Scientist: The target is the SMI1-KNR4 cell-wall protein from Micromonosporaceae.

Target sequence: MSAHEDAEEFIRLVRANSQIANIAGGCDEDLIARAEAQLGLSLPLTYREFLRQLGECDIAGEEFYGVWARDDDRNVLFGAVRMTLEARRTSAMPAALVVFMSDGMGGLYAMDTAASDEEGEAPVVLWEPGGSIPGSILERAADSFGGFALKRTKRALAALQ

Starting minibinder: MPITAAEFVEKAREKAERKGFELSEEKLDEVAEKYLAYREQGEPNVFIDKNGNVNLLVIRRKEER

Structure prediction before any mutation:
Amino acid sequence: MSAHEDAEEFIRLVRANSQIANIAGGCDEDLIARAEAQLGLSLPLTYREFLRQLGECDIAGEEFYGVWARDDDRNVLFGAVRMTLEARRTSAMPAALVVFMSDGMGGLYAMDTAASDEEGEAPVVLWEPGGSIPGSILERAADSFGGFALKRTKRALAALQ
Amino acid sequence: MPITAAEFVEKAREKAERKGFELSEEKLDEVAEKYLAYREQGEPNVFIDKNGNVNLLVIRRKEER
């Protein structure tokens, strides 16, 4: 399946399993553009679709950071934007990486936008604060956000009784 | 072993802070009580919505062998 098809199925699974999921609510285009401006990059297309459709979610214990701003100040962004900027500041994480999930052990799954493909997708890599060095080869977890999100969600759902 | 109620409450506080919300002591006490009740049913997890509301749900997982 393509990254786009993977993202569509991921979103469908989240909505179909609402008893074990939470959805923050989709981002409008202005919020996504503000996120891209603050990050200084263009977001991968399947992550952008995730933001548009869900905004942020968790499903079966897997939390996918999204983007949001409170109604009283739409210039102060939280979620993936805050996590990414903090990682840049505190761990020398390259500016091309966008954090969207914790590995639960201090590591950060991130989309590497410097390696974006012709379809506007970026591989998912693992950044380990305190261990990873700028310029080193990072563990590659998936070829796209859409593929990563679908695989993680299917795995989490299959682990349920 | 399940994490302590204090550890779960700190997880909830950290999640709220990442989203720009400060949870009251009363809300944190509620989280602790719900955690203790819910962990008897499975693995509790916490979500903070856009309005700062705290939602807990129970995830049941197969044990690893």
């Amino acid at each position: 399946m393509s990254a786009h098809e993977d993202a569509e199925e991921f979103i469908r699974l989240v909505r179909a399993n609402s008893q074990i999921a939470n959805i923050a609510g989709g981002c409008d285009e202005d919020l996504i553009a503000r996120a891209e401006a603050q990050l200084g990059l263009s977001l991968p297309l399947t992550y952008r679709e995730f933001l548009r459709q869900l905004g942020e979610c968790d499903i079966a214990g897997e939390e996918f950071y999204g983007v949001w701003a409170r109604d009283d100040d739409r210039n102060v962004l939280f979620g993936a934007v805050r996590m990414t900027l903090e990682a840049r500041r505190t761990s020398a994480m390259p500016a091309a990486l966008v954090v969207f999930m914790s590995d639960g052990m201090g590591g950060l799954y991130a989309m590497d936008t410097a390696a974006s493909d012709e379809e506007g997708e970026a591989p998912v890599v693992l950044w380990e604060p305190g261990g990873s060095i700028p310029g080193s080869i990072l563990e590659r977890a998936a070829d796209s956000f859409g593929g990563f999100a679908l695989k993680r969600t299917k795995r989490a759902l299959a682990a349920l009784q | 072993m399940p994490i302590t109620a204090a550890e779960f409450v700190e997880k909830a506080r950290e999640k709220a802070e990442r989203k720009g919300f400060e949870l009251s002591e009363e809300k944190l006490d509620e989280v602790a009580e719900k955690y203790l009740a819910y962990r008897e049913q499975g693995e509790p997890n916490v979500f903070i919505d856009k309005n700062g509301n705290v939602n807990l749900l129970v995830i049941r997982r197969k044990e690893e062998r």

All structures and outcomes here are computed predictions, not measurements.

If Asn51Lys + Asn55Arg were the only difference from the starting binder, would binding remain the same?

Colleague: No, predicted binding increases greatly, and this design becomes the parent sequence. The starting binder has no reliable placement on the target. Now its Arg55, on the second strand, grazes target Ala21 and Asn22, while Lys51, in a loop, makes no lasting contact. Such light contacts don't explain the gain, and neither edit can be credited alone.

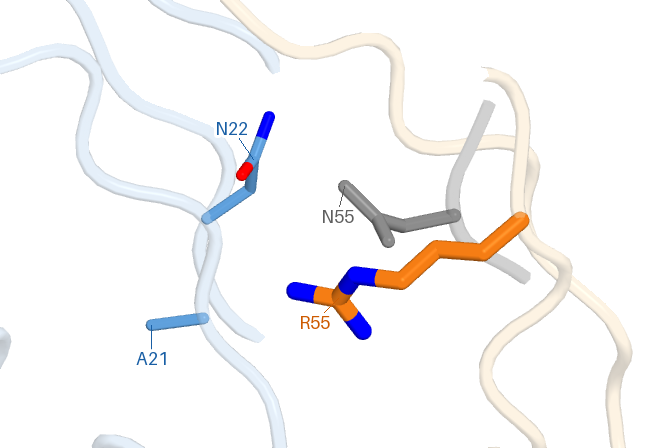
Asn55Arg beside target Ala21 and Asn22, with the old side chain gray, the new one orange and target residues blue. In every panel, a dashed line is a polar contact in that particular model; the description keeps to bonds found in a majority of the models.

Scientist: Can you help me understand how Lys15Pro affects recognition of the target?

Colleague: Predicted recognition suffers badly. Lys15, in the binder's first helix, forms a salt bridge with target Asp58 and lies against target Glu63. Proline removes that charge and probably distorts the helix, and the model can no longer place the binder with confidence.

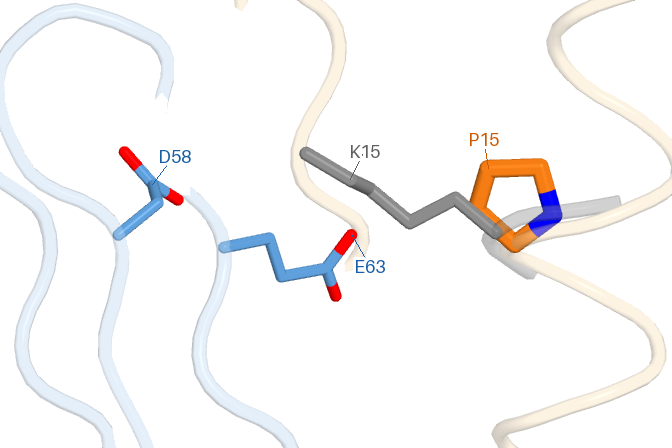
Lys15Pro with target Asp58 and Glu63.

Scientist: Would Arg61Glu be preferred over the parent sequence?

Colleague: No, the parent is predicted to bind far better. The binder's loop residue Arg61 brushes target Ala159 and Leu160, whereas glutamate finds no stable partner. Binder Phe21 also leaves target Trp68, and binder Lys62 leaves target Leu160. Reversing the charge may be costly against this acidic target.

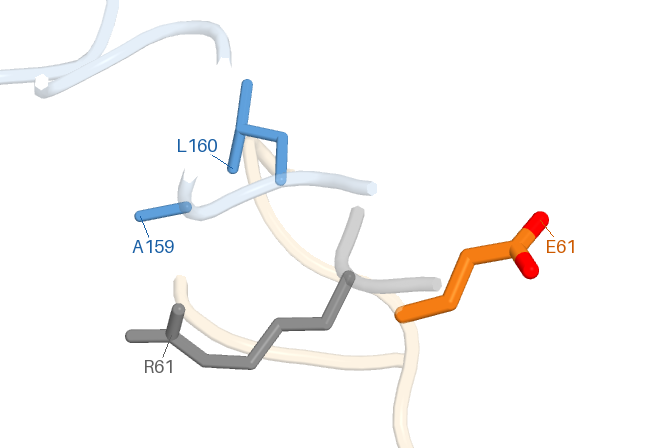
Arg61Glu with target Ala159 and Leu160.

Scientist: Characterise the effect of Leu57Asp + Lys62Arg.

Colleague: Strongly unfavourable for predicted binding. On the binder's second strand, Leu57 rests against target Ile20; aspartate trades that hydrophobic contact for a hydrogen bond to target Asn22. In the binder's tail, Arg62 gains hydrogen bonds to the backbone of target Ala158 and Ala159 but gives up target Leu160. Losing nonpolar contact may outweigh the new bonds.

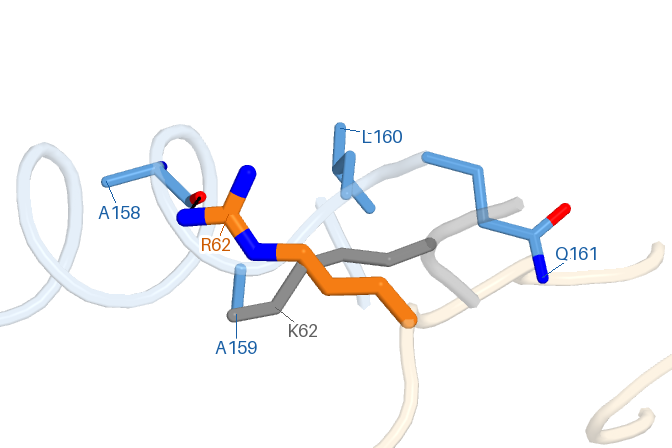
Lys62Arg with target Ala158 to Gln161, the old binder laid onto the new pose.

Scientist: With Glu17Leu alone, would binding stay the same?

Colleague: No, it is predicted to fall sharply. In the binder's first helix, Glu17 just reaches target Arg82, while leucine skims target Phe78. Binder Phe47 also loses target Ala21 and Asp58. Removing a negative charge near arginine could matter, but these faint local contacts hardly explain the drop.

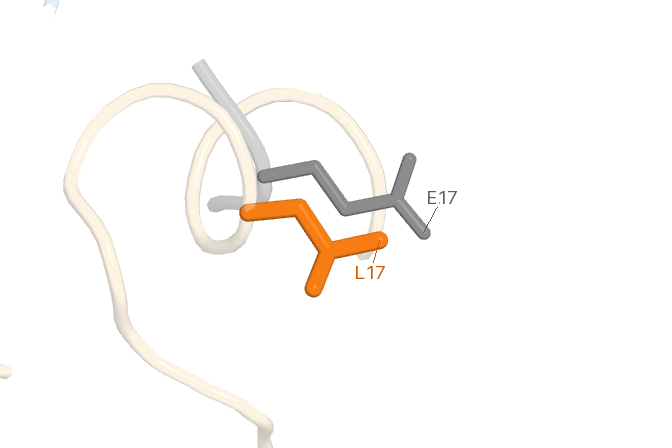
Glu17Leu, with no target residue close enough to be drawn.

Scientist: How does Ile48Val affect recognition?

Colleague: It suffers in the prediction. Ile48, on the binder's first strand, lightly touches target Asn22 and Trp68; the shorter valine reaches only Trp68. Binder Phe47 again loses target Ala21 and Asp58, so isoleucine may help position its neighbour.

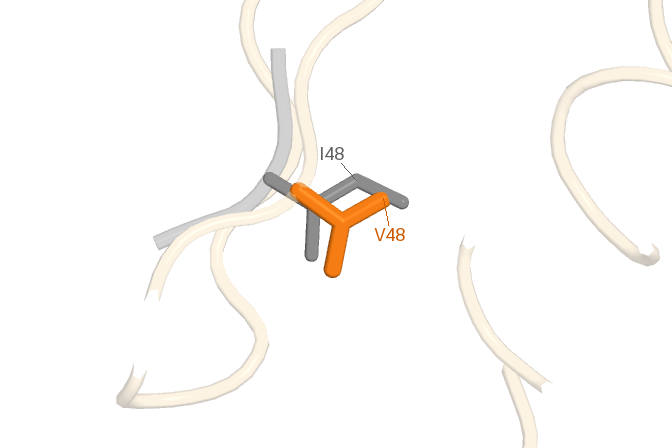
Ile48Val, with no target residue near enough to be shown.

Scientist: Would Arg18Leu + Phe47Ile engage the target better than the parent?

Colleague: No, predicted binding is far weaker, with no dependable pose. The binder's helical Arg18 forms a salt bridge with target Glu63 and lies against target Tyr65 and Met83. Its Phe47 covers target Ile20, Ala21, Asn22 and Asp58. The charge and the broad ring go together, so either loss could be responsible.

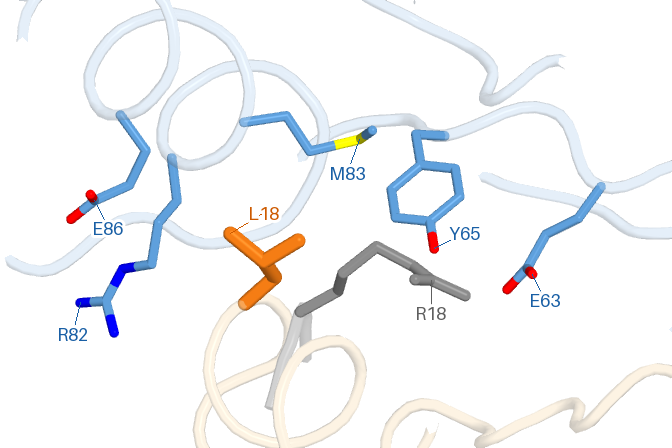
Arg18Leu with target Glu63, Tyr65, Arg82, Met83 and Glu86.

Scientist: Characterise Arg39Ala + Ile59Phe.

Colleague: Very unfavourable for modelled binding. Binder position 39, in the second helix, has no persistent target contact either way. On the second strand, Ile59 meets target Ala60, and phenylalanine extends to target Gly61 and Leu160. Yet binder Lys15 switches its salt bridge from target Asp58 to Glu63. The ring may shift the binder, though the alanine could also contribute.

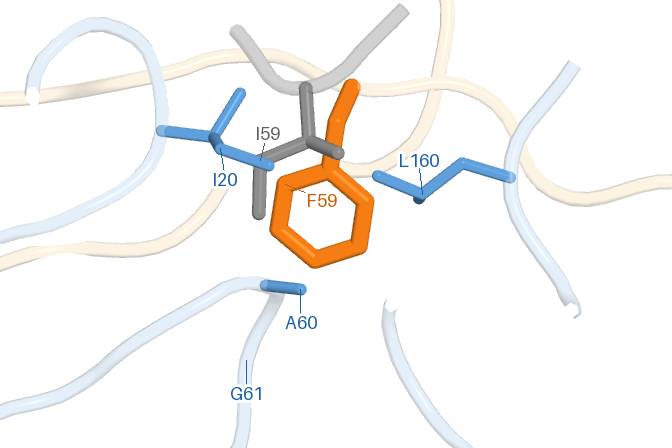
Ile59Phe with target Ile20, Ala60, Gly61 and Leu160.

Scientist: If Asn45Val were the only difference, would binding be unchanged?

Colleague: No, predicted binding increases, and the edit joins the parent sequence. Both side chains, on the binder's first strand, only graze target Gly61, so contacts don't explain it. Valine favours strands and may steady the one carrying binder Phe47.

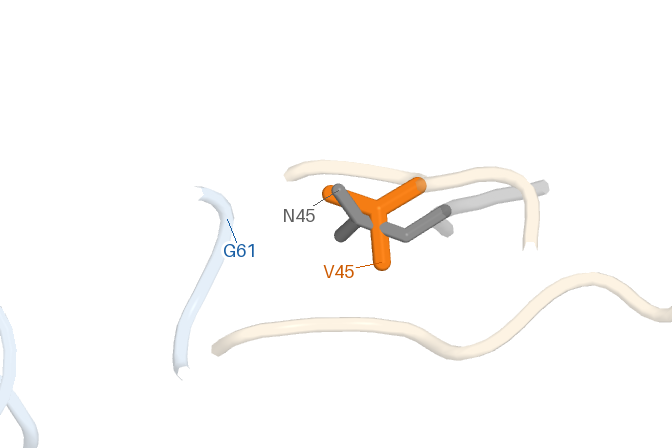
Asn45Val with target Gly61.

Scientist: What does Leu57Tyr + Arg60Gln do to recognition?

Colleague: It is expected to suffer greatly. Binder Tyr57 keeps target Ile20 and adds a hydrogen bond to target Asp58, but binder Lys15 loses its salt bridge there and binder Phe47 loses target Ile20 and Ala21. In the tail, Gln60 keeps arginine's backbone bond to target Gln161 but not its packing. Tyrosine may crowd its neighbours, although its effect isn't isolated.

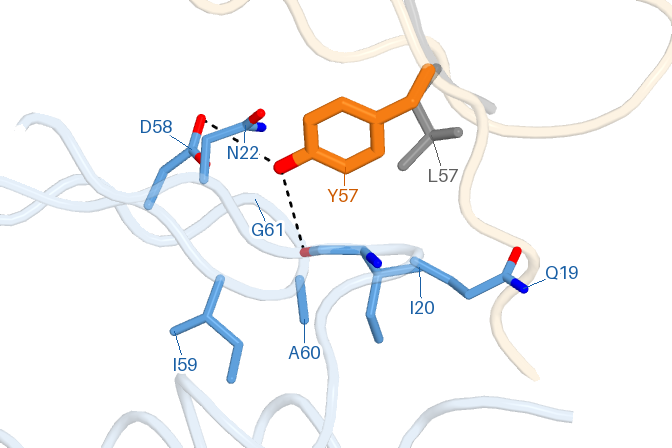
Leu57Tyr with target Ile20, Asp58 and nearby residues.

Scientist: Would Lys15Asn be preferred over the parent?

Colleague: No, the parent binds better in the prediction. Binder Asn15 hydrogen-bonds to target Glu63, but the salt bridge to target Asp58 is gone, as is much of binder Phe47's packing. A short, neutral side chain seems a poor substitute for lysine between these acids.

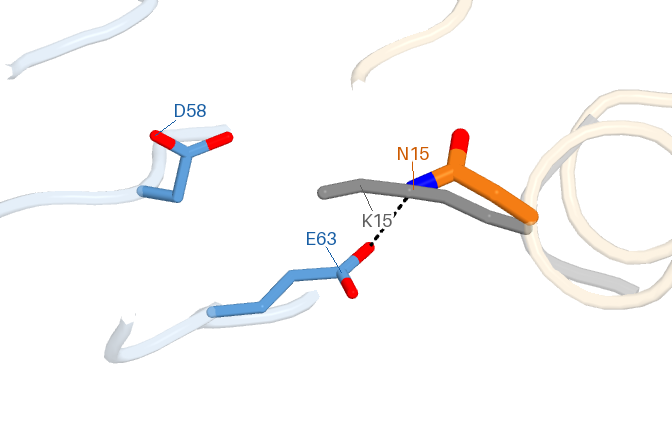
Lys15Asn with target Asp58 and Glu63.

Scientist: Characterise the effect of Leu57Val.

Colleague: Favourable: predicted binding improves, and the parent sequence now includes it. Both binder side chains sit against target Ile20, so no new contact accounts for the gain. Valine may suit the strand better while keeping that hydrophobic contact with less bulk.

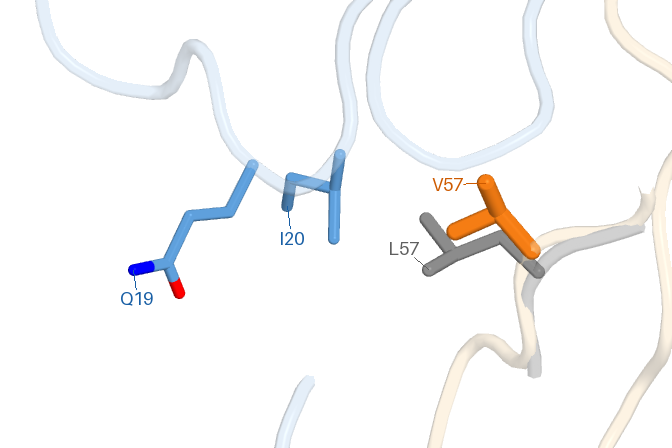
Leu57Val with target Gln19 and Ile20.

Scientist: Would binding remain the same with only Phe47Lys?

Colleague: No, predicted binding drops steeply and the binder's placement becomes uncertain. A flexible, charged lysine probably cannot replace the flat ring lying across target Ile20, Ala21 and Asn22, even with target Asp58 nearby.

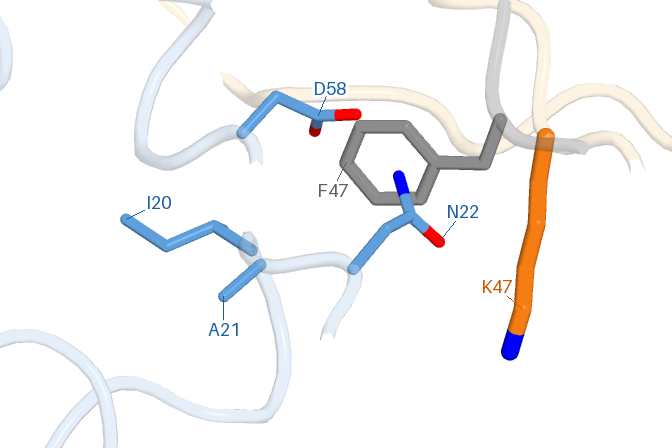
Phe47Lys with target Ile20, Ala21, Asn22 and Asp58.

Scientist: And how does Phe21Ile + Phe47Lys affect recognition?

Colleague: Modelled recognition suffers severely, again without a reliable pose. The binder's loop residue Phe21 normally leans on target Trp68. Since Phe47Lys alone already undoes the pose, this design says little about isoleucine at position 21.

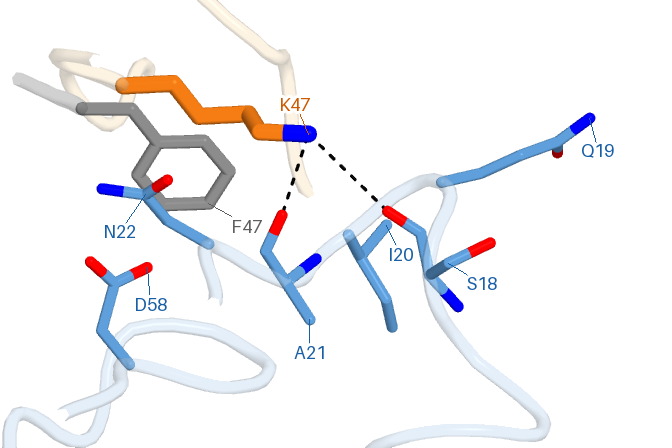
Phe47Lys with target Ser18 to Asn22 and Asp58.

Scientist: Would Val57Phe + Arg60Lys be the preferred design?

Colleague: No, the parent is predicted to bind much better. Binder Phe57 still meets target Ile20, and binder Lys60 preserves arginine's contacts with target Gln161. However, binder Ile59 loses target Ile20. That suggests crowding by the ring, but the two edits can't be separated.

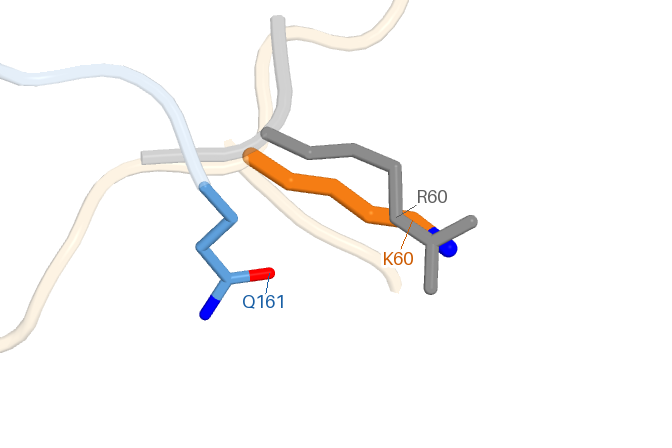
Arg60Lys with target Gln161.

Scientist: Characterise Gly20Glu + Ile59Thr.

Colleague: Highly unfavourable for predicted binding. The binder's loop Gly20 skims target Phe78; glutamate presses against it and forms a salt bridge with target Arg82. Binder Thr59 keeps target Ile20 but swaps target Ala60 for Leu160. Meanwhile, binder Glu17 and Arg18 lose their backbone hydrogen bonds to target Arg82 and Gly79, so the new bridge may come at the cost of the helix's fit.

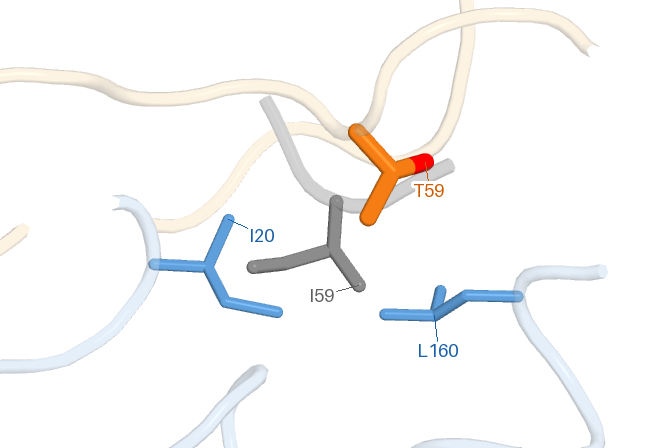
Ile59Thr with target Ile20 and Leu160, the old binder laid onto the new pose.

Scientist: If Arg18Trp were the sole change, would binding hold steady?

Colleague: No, it decreases greatly in the prediction. Binder Trp18 keeps target Tyr65, Met83 and the backbone bond to Gly79, and also reaches target Arg82 and Glu86. But it cannot form arginine's salt bridge with target Glu63. Although binder Lys15 takes up that partner, positive charge at position 18 appears to matter more than extra surface.

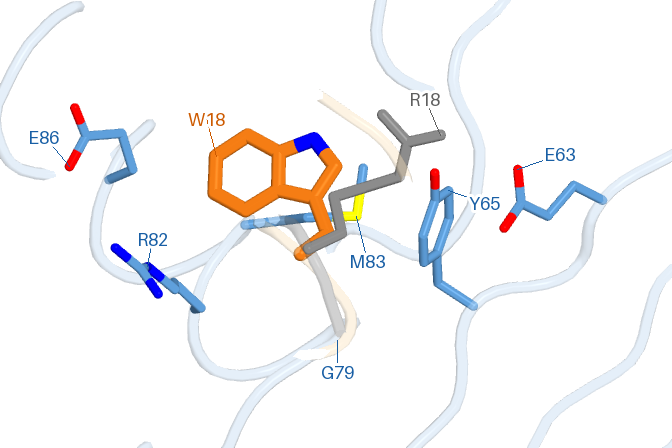
Arg18Trp with target Glu63, Tyr65, Gly79, Arg82, Met83 and Glu86.

Scientist: Help me understand Phe47Tyr's effect on recognition.

Colleague: Predicted recognition looks essentially the same, so the parent stays. Binder Tyr47 retains the ring's contacts and adds hydrogen bonds to the backbone of target Ile20, Ala60 and Gly61, while binder Lys50 loses its bond to target Ala24. The ring seems to be what counts.

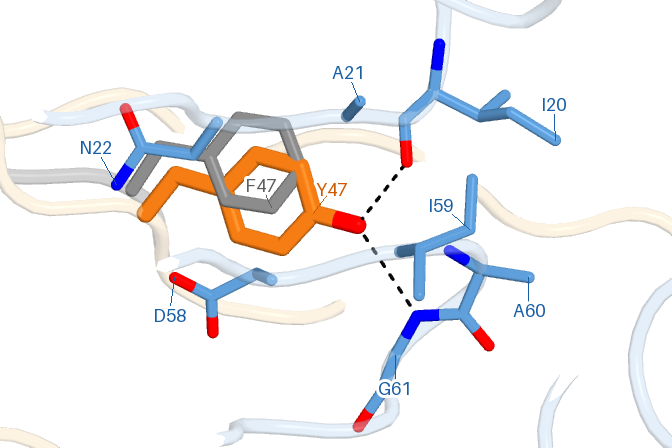
Phe47Tyr with target Ile20 to Asn22 and Asp58 to Gly61.

Scientist: Would Phe21Tyr be preferred over the parent?

Colleague: No, neither is predicted to bind better, so the edit isn't kept. Binder Tyr21 stays against target Trp68 and also reaches target Arg70, apparently without benefit.

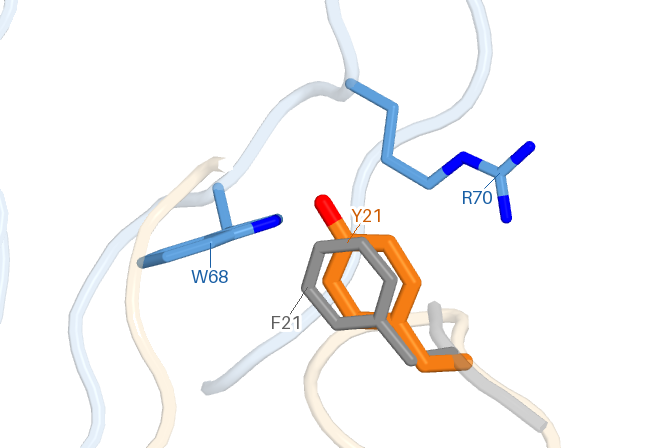
Phe21Tyr with target Trp68 and Arg70.

Scientist: Which design is best overall?

Colleague: The one carrying Asn45Val + Asn51Lys + Asn55Arg + Leu57Val. It has a confidently modelled interface and is predicted to bind far better than the starting binder.

Its sequence: MPITAAEFVEKAREKAERKGFELSEEKLDEVAEKYLAYREQGEPVVFIDKKGNVRLVVIRRKEER

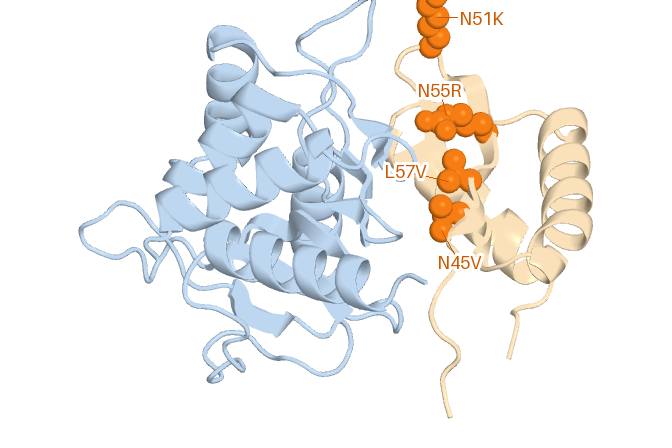
The whole final complex, target pale blue and binder pale orange, with side chains that differ from the start as orange spheres.

Scientist: What does this target want from a binder?

Colleague: The predictions favour long, positive side chains on the first helix: binder Lys15, Arg18 and Lys19 pair with target Asp58, Glu63 and Glu56, respectively. They favour phenylalanine or tyrosine at binder position 47, over target Ile20 to Asn22, and at 21, against target Trp68. The binder's strands do best with branched hydrophobic residues: Val45, Ile48, and Val57 and Ile59 beside target Ile20. Its basic tail, Arg60 to Lys62, holds target Ala158 to Gln161 largely through backbone hydrogen bonds. Lys51 and Arg55 are favoured as a pair, for unclear reasons.

The predictions argue against removing the charge at binder position 15 or 18, reversing it at 61, putting leucine at 17 or losing the ring at 47. Large rings at 57 or 59 look risky, though they appear only alongside other edits. Extra contacts seem to offer little when they displace the existing salt bridges and packing.